Researcher: The target is the bacterial RNA-binding protein KhpA: MRDLIEAIVKALVDRPEEVQIKEVIGDHAHVLELRVAKEDLGKVIGKGGAHASAIRTIMAAASGKEKKRYILEIIEF

The starting antibody Fv, numbered sequentially along each chain, is: VH: QVQLVQSGAEVKKPGASVKVSCKASGYDSYYLRSHWVRQAPGQGLEWMGYIYPFTGYTKYNEKFKGKATMTSDTSASTAYMELSSLRSDDTAVYYCARRGQELELPFSYWGQGTTVTVSS VL: DIVMTQSPSTLSASVGDRVTITCKASQSIQFALAWYQQKPGKAPKLLISDADTLQSGVPSRFSGSGSGTEFTLTISSLQPDDFATYFCQQSFSNPRTFGQGTKLEIK

Computed backbone of the complex, before any changes:
Amino acid sequence: MRDLIEAIVKALVDRPEEVQIKEVIGDHAHVLELRVAKEDLGKVIGKGGAHASAIRTIMAAASGKEKKRYILEIIEF
Amino acid sequence: QVQLVQSGAEVKKPGASVKVSCKASGYDSYYLRSHWVRQAPGQGLEWMGYIYPFTGYTKYNEKFKGKATMTSDTSASTAYMELSSLRSDDTAVYYCARRGQELELPFSYWGQGTTVTVSS
Amino acid sequence: DIVMTQSPSTLSASVGDRVTITCKASQSIQFALAWYQQKPGKAPKLLISDADTLQSGVPSRFSGSGSGTEFTLTISSLQPDDFATYFCQQSFSNPRTFGQGTKLEIK
């Protein structure tokens, strides 16, 4: 899951070398904490949250055979 | 439907402290930041910071460091904000606020506000 | 901190008028701009996210525009229910900051 989201985000941003994902395991979900360059935040979120929503939809679909949830948390500056 | 229900109005004397609560219902709040926003009488809105209940991480607006302490009780779906060493200029309405699941940044959900009055 | 400057501070208008409120950021916030409506004694209500995205249940007479440093909220035909205070907010950088507000009053 982490590698999939990392690849998608790196394709969306201008500074892919600054993309960081930390996986934190919770009681009911795995949380992917995403950090990008400040100037790239808008490219990951998209207008109306369109990009972030699409990424979350892909995460839900890709994790469908697992009993664990994945939550994307985009870290603010 | 998400609801944020805050504790009731408080009247305090200078030097006291107050703890405001914000209970979330209708969805899993421990994976979302609980923000606090203040509005002094006749004034605009000021962001105070947030707590992320899942990790216990807090981010404070520098202006409110040392004044506000944010905590959470994840089993009760409740966020708390404590104001210490109250002064008359701490008189304000205090809101809790959160993003929606579909929106990353703006606050889709607000508590009803808690009026804290500090008077001698 | 990113300073958000709203203008005007107070706006007097009549029912049916087209009104425009401006919000200026001290540095680029891309499209990370929200508009809120607040009536006396009530919490703010989100109207518009991401500069131009109308929230569900908000009347279509509200619209937003702008990116970077300059943003506008427009009400195309003012209704009695629209008399309130309006705030812009940036969420590009912490601390999140609000404009000082625009009070929309009936003429």

Modeller: All structures and binding outcomes here are computed, not measured.

Researcher: VH R99 forms a salt bridge with target E73 and lies near target R56. Does VH R99E, in CDR-H3, strengthen binding?

Modeller: No, predicted binding weakens. No reliable pose emerges, so repulsion from target E73 is only a guess.

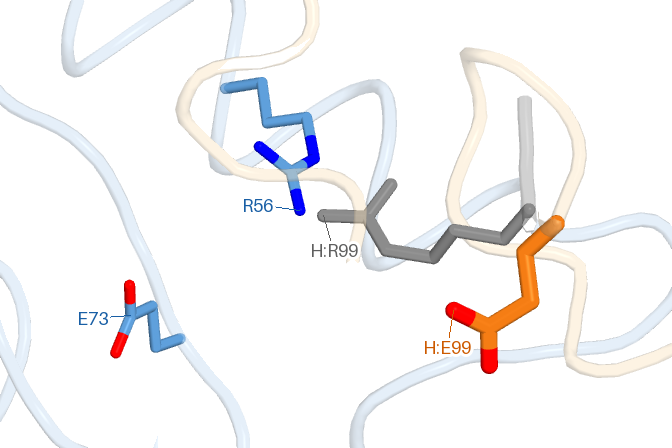
VH R99E beside target R56 and E73, with the old side chain gray, the new orange and target residues blue. These views use one predicted model apiece and draw its polar contacts as dashes; the description keeps to bonds found in a majority of the models.

Researcher: How does binding shift with VH E102R + VL A32F? The glutamate grazes target G48, G49 and S53; the alanine makes no lasting contact.

Modeller: It shifts sharply upward in the prediction, making this the template for further replacements. VH R102 only brushes the target, while VL F32 rests against target L41, G42 and I45. Covering that hydrophobic helix surface may help, though neither replacement is isolated.

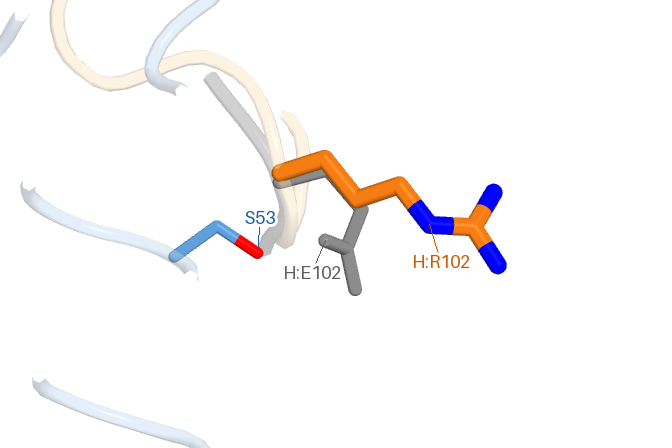
VH E102R beside target S53.

Researcher: VH R102 skims target G48 and G49; VH E104 contacts target I45 and I74 and pairs with R56. Is binding lost with VH R102D + E104F?

Modeller: Yes, predicted binding declines. VH D102 remains marginal, and VH F104 reaches both isoleucines but forfeits the salt bridge, a plausible cost.

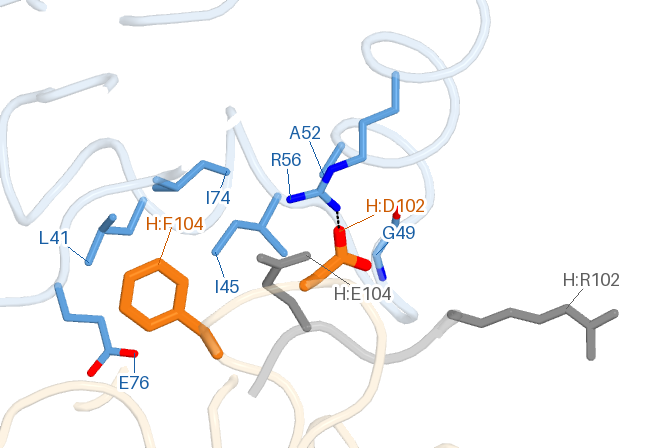
VH R102D + E104F near target I45, R56 and I74, with the old binder overlaid on the new pose.

Researcher: VH Y30, in CDR-H1, just reaches target D27. Would you keep VH Y30T or drop it?

Modeller: Keep it as the template; modelled binding improves. Threonine makes no stable target contact, so the contacts don't explain the gain.

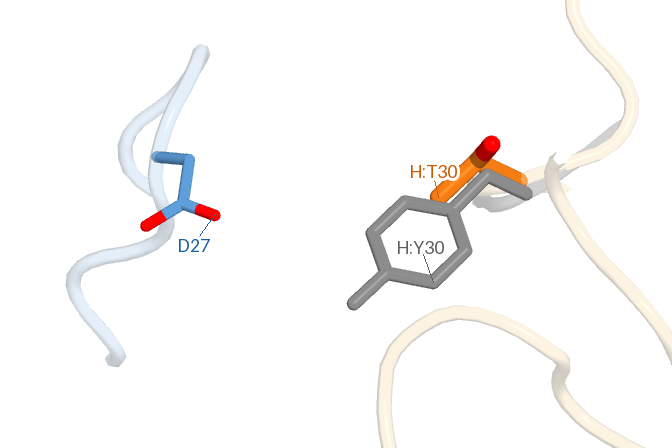
VH Y30T beside target D27.

Researcher: Characterise VH Y31F + VH L103D + VL F32L + VL N94G. In order, the old residues touch target A29, V31 and I71; G48; L41, G42 and I45; and E76 and F77.

Modeller: Favourable: predicted binding improves, and all four enter the template. VH F31 adds target R69, VH D103 stays against target G48, VL L32 retains only target L41, and VL G94 keeps the backbone hydrogen bond to target F77. Phenylalanine may suit that largely nonpolar patch, but credit cannot be divided.

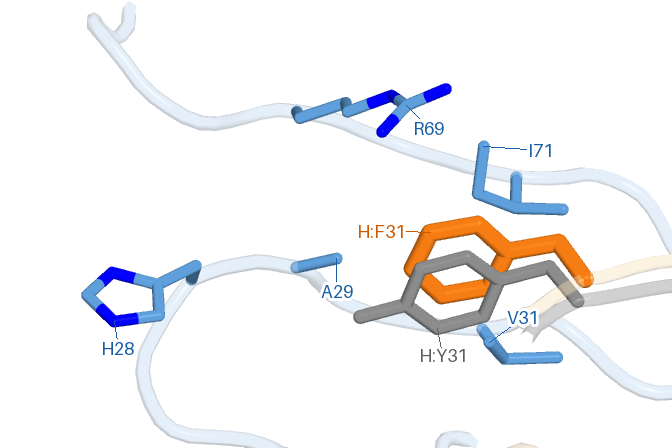
VH Y31F among target A29, V31, R69 and I71.

Researcher: VL Q30, in CDR-L1, hydrogen-bonds to the backbone of target E39. Does VL Q30F gain or lose affinity against the template?

Modeller: It loses a great deal of predicted affinity. The ring lies against target E39 but cannot hydrogen-bond, probably a poor trade on a polar surface.

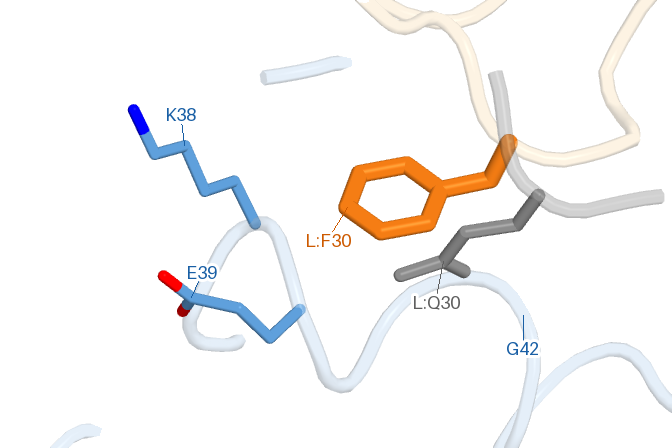
VL Q30F near target K38, E39 and G42.

Researcher: VH F31 covers target A29, V31, R69 and I71, and VL D52 pairs with target K47. Does VH F31V + VL D52E tighten the hold?

Modeller: No, computed binding is far weaker. Valine reaches only target I71, and glutamate loses the salt bridge despite having the same charge. Either mismatch in size could be responsible.

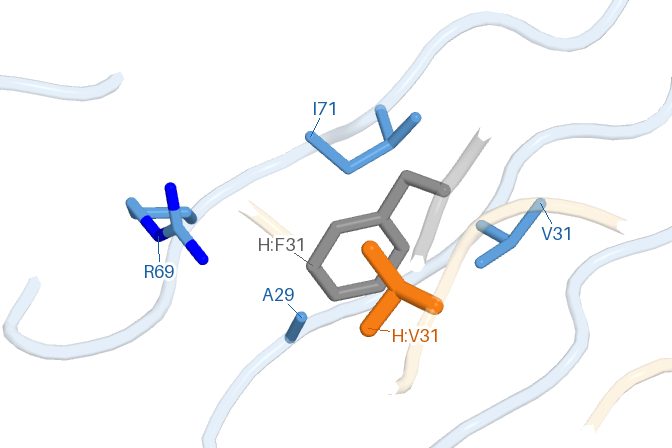
VH F31V among target A29, V31, R69 and I71.

Researcher: This round is VH L105Y + VL D52Y + VL T53Q + VL S93L. The leucine contacts target I45 and E76, the aspartate pairs with K47, the threonine grazes K47 and G48, and the serine hydrogen-bonds to K38. How does binding move?

Modeller: Steeply downward, by prediction. VH Y105 adds a hydrogen bond to target I74's backbone and VL Q53 meets target G48, but VL Y52 and L93 surrender the polar bonds to both target lysines, which may outweigh those additions.

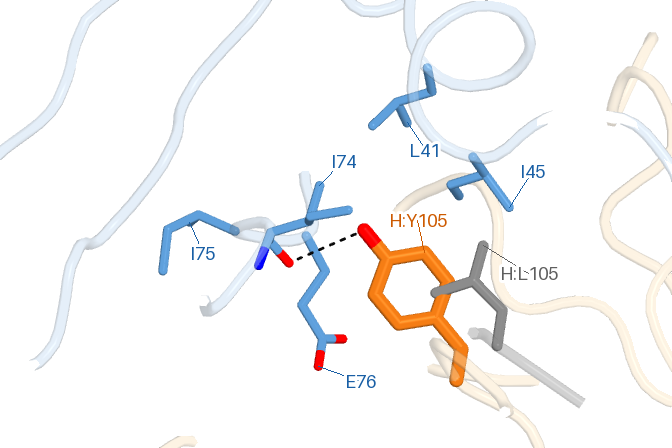
VH L105Y near target I45, I74 and E76.

Researcher: VH Y50 leans on target E76, while VL T53 skims target K47 and G48. Is binding lost with VH Y50R + VL T53G?

Modeller: Yes, predicted binding falls greatly. Arginine gains a salt bridge to target E76 and glycine makes no lasting contact. The pose also moves, taking VH F31 off target A29 and V31, which perhaps costs more than the bridge provides.

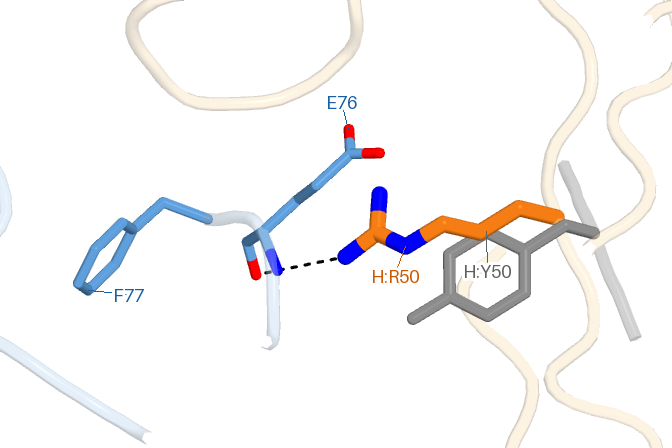
VH Y50R beside target E76 and F77.

Researcher: VH Y52, in CDR-H2, sits against target V31 and E73. Keep or drop VH Y52W?

Modeller: Drop it; modelled binding suffers. Tryptophan keeps both contacts and adds target E33, while VH D103 leaves target G48. The contacts offer no clear explanation.

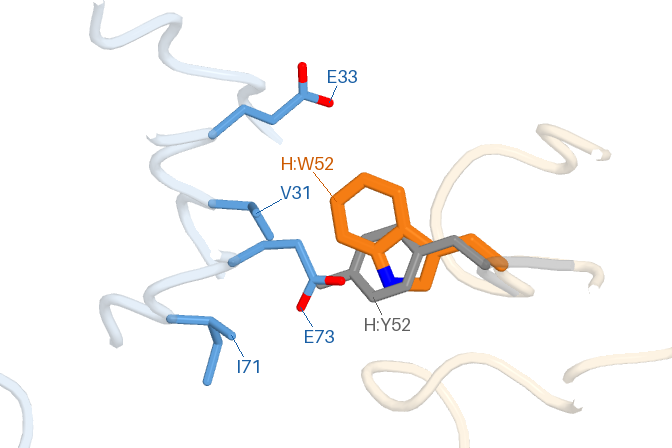
VH Y52W near target V31, E33 and E73.

Researcher: Characterise VH R33K + T55S + R102Y + E104Y. VH R33 bridges target E73 and E76 and bonds to I74's backbone; VH T55 brushes target V24 and E33; VH R102 bonds to target G48's backbone; VH E104 meets target I45, I74 and R56.

Modeller: Strongly unfavourable in the prediction. VH S55 and Y102 make little or no contact, VH K33 loses the bridge to target E73, and VH Y104 loses that to target R56. Those missing charge pairs are plausible causes.

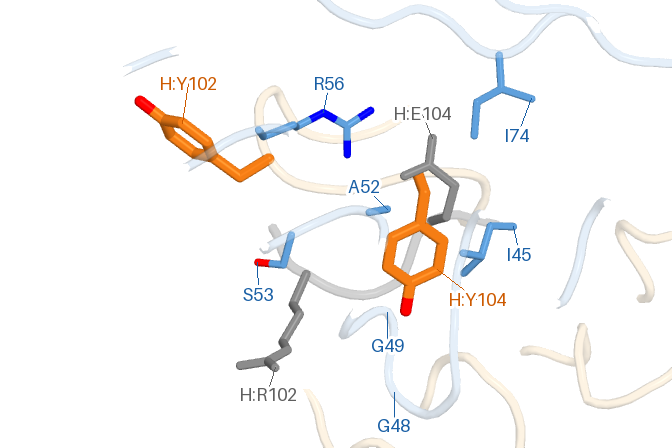
VH R102Y + E104Y near target I45, G48, A52 and R56.

Researcher: Given that hydrogen bond from VH R102 to target G48, does VH R102Q gain or lose affinity?

Modeller: Neither; predicted affinity is about the same, and the template keeps arginine. Glutamine preserves the bond and also touches target S53, suggesting that positive charge is dispensable here.

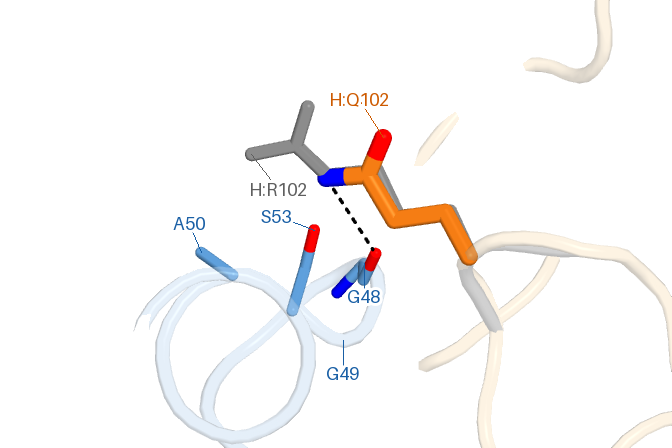
VH R102Q near target G48 and S53.

Researcher: VH R33, in CDR-H1, engages target E73, I74 and E76. Does VH R33S strengthen binding?

Modeller: No, predicted binding is much weaker. Serine scarcely reaches target E76, and the binder repositions. The long, positive side chain probably anchors it between the two glutamates.

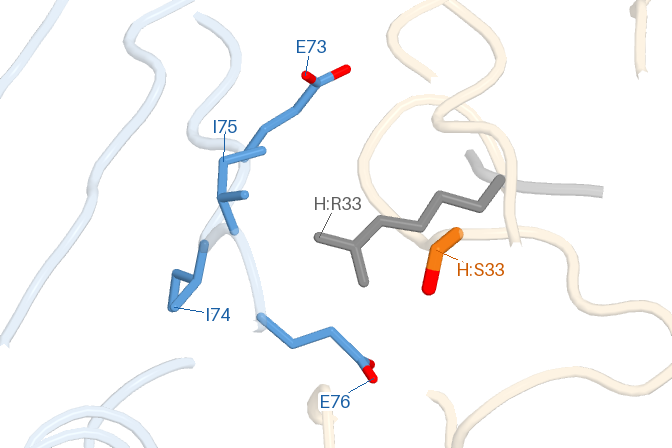
VH R33S near target E73, I74 and E76.

Researcher: How does binding shift with VH S34T + Y52F + T55K + E104N? The serine has no lasting contact, the tyrosine meets target V31 and E73, the threonine grazes V24 and E33, and the glutamate engages I45, I74 and R56.

Modeller: Computed binding shifts downward. In an altered pose, VH F52 and K55 meet target V24, while VH T34 stays clear. VH N104 offers target R56 only a neutral hydrogen bond, which may contribute.

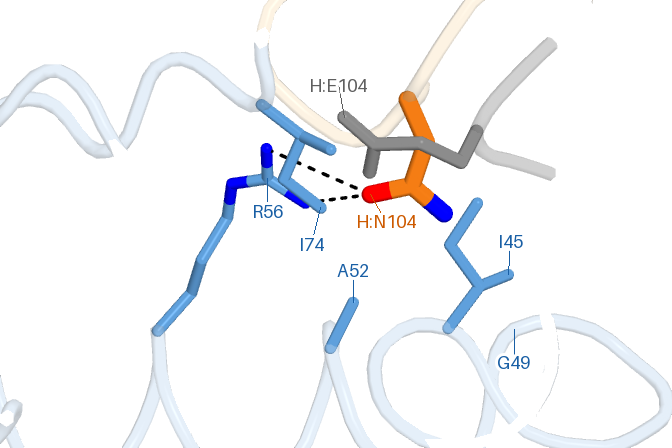
VH E104N near target I45, R56 and I74.

Researcher: Is binding lost with VH E104L alone, starting from those same contacts with target I45, I74 and R56?

Modeller: Yes, predicted binding drops heavily. Leucine touches all three plus target A52, so extra packing apparently cannot make up for the salt bridge.

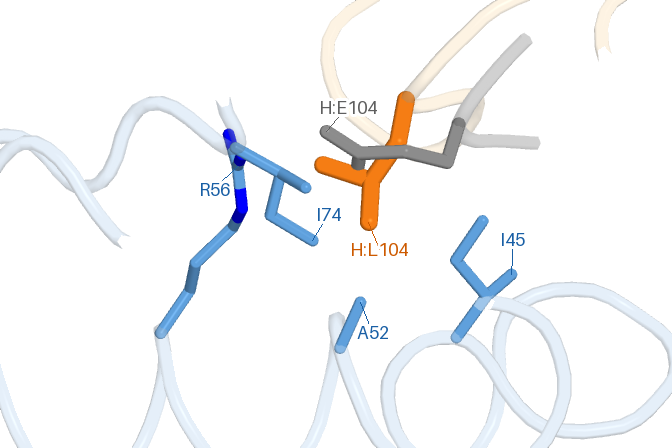
VH E104L among target I45, A52, R56 and I74.

Researcher: VH R33 holds target E73, I74 and E76; VL F31 covers target G42, G46 and K47. Would you keep VH R33G + VL F31D?

Modeller: Drop it; modelled binding suffers. Aspartate pairs with target K47, but glycine loses the arginine's contacts and the pose moves, again suggesting a lost anchor.

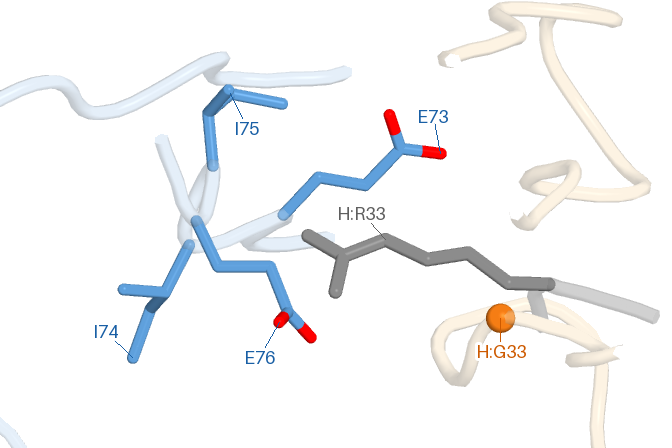
VH R33G near target E73, I74 and E76.

Researcher: Characterise VH Y52F + T55G + G100S + D103L. The tyrosine contacts target V31 and E73, the threonine skims V24 and E33, the glycine has no stable partner, and the aspartate meets G48.

Modeller: Unfavourable: predicted binding weakens. VH F52 and L103 keep those contacts, and VH G55 and S100 make none. VH Y50 leaves target E76, but the cause is unclear.

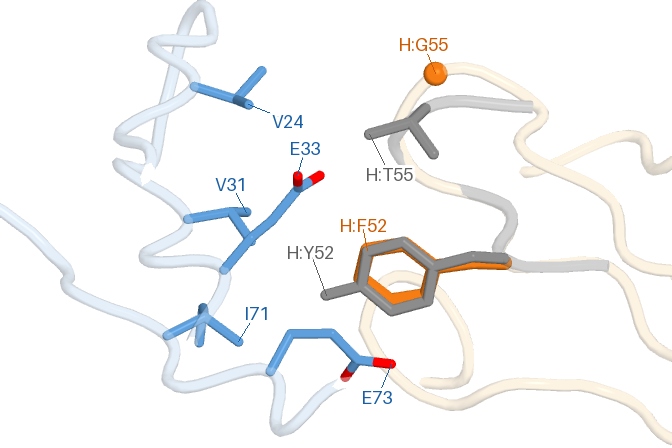
VH Y52F + T55G near target V24, V31, E33 and E73.

Researcher: Which design ranks highest overall?

Modeller: The template from round five, carrying VH Y30T + Y31F + E102R + L103D and VL A32L + N94G. It has a confidently modelled interface and is predicted to bind far better than the start: VH: QVQLVQSGAEVKKPGASVKVSCKASGYDSTFLRSHWVRQAPGQGLEWMGYIYPFTGYTKYNEKFKGKATMTSDTSASTAYMELSSLRSDDTAVYYCARRGQRDELPFSYWGQGTTVTVSS VL: DIVMTQSPSTLSASVGDRVTITCKASQSIQFLLAWYQQKPGKAPKLLISDADTLQSGVPSRFSGSGSGTEFTLTISSLQPDDFATYFCQQSFSGPRTFGQGTKLEIK

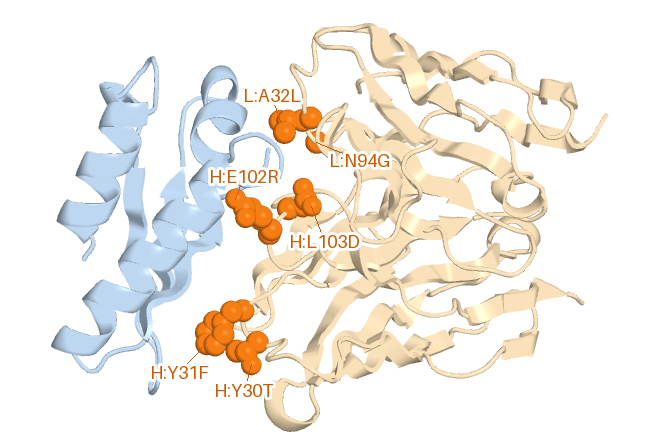
The final complex, with the target pale blue, the binder pale orange and side chains differing from the start as orange spheres.

Researcher: What does this target want from a binder?

Modeller: The predictions favour two charged anchors, each supported by a single replacement: arginine at VH 33 for target E73 and E76, and glutamate at VH 104 for target R56. They also prefer hydrogen-bonding glutamine to phenylalanine at VL 30, and tyrosine to tryptophan at VH 52. VH 102 accepts arginine or glutamine.

Combined replacements suggest, less certainly, phenylalanine at VH 31 over the target's strands, a hydrophobic side chain larger than alanine at VL 32 against target L41, and aspartate at VL 52 and serine at VL 93 for target K47 and K38.

The predictions disfavour shortening or neutralising the anchors, placing glutamate at VH 99, and trading polar bonds for bulk, since several variants touch more of the target yet rank lower.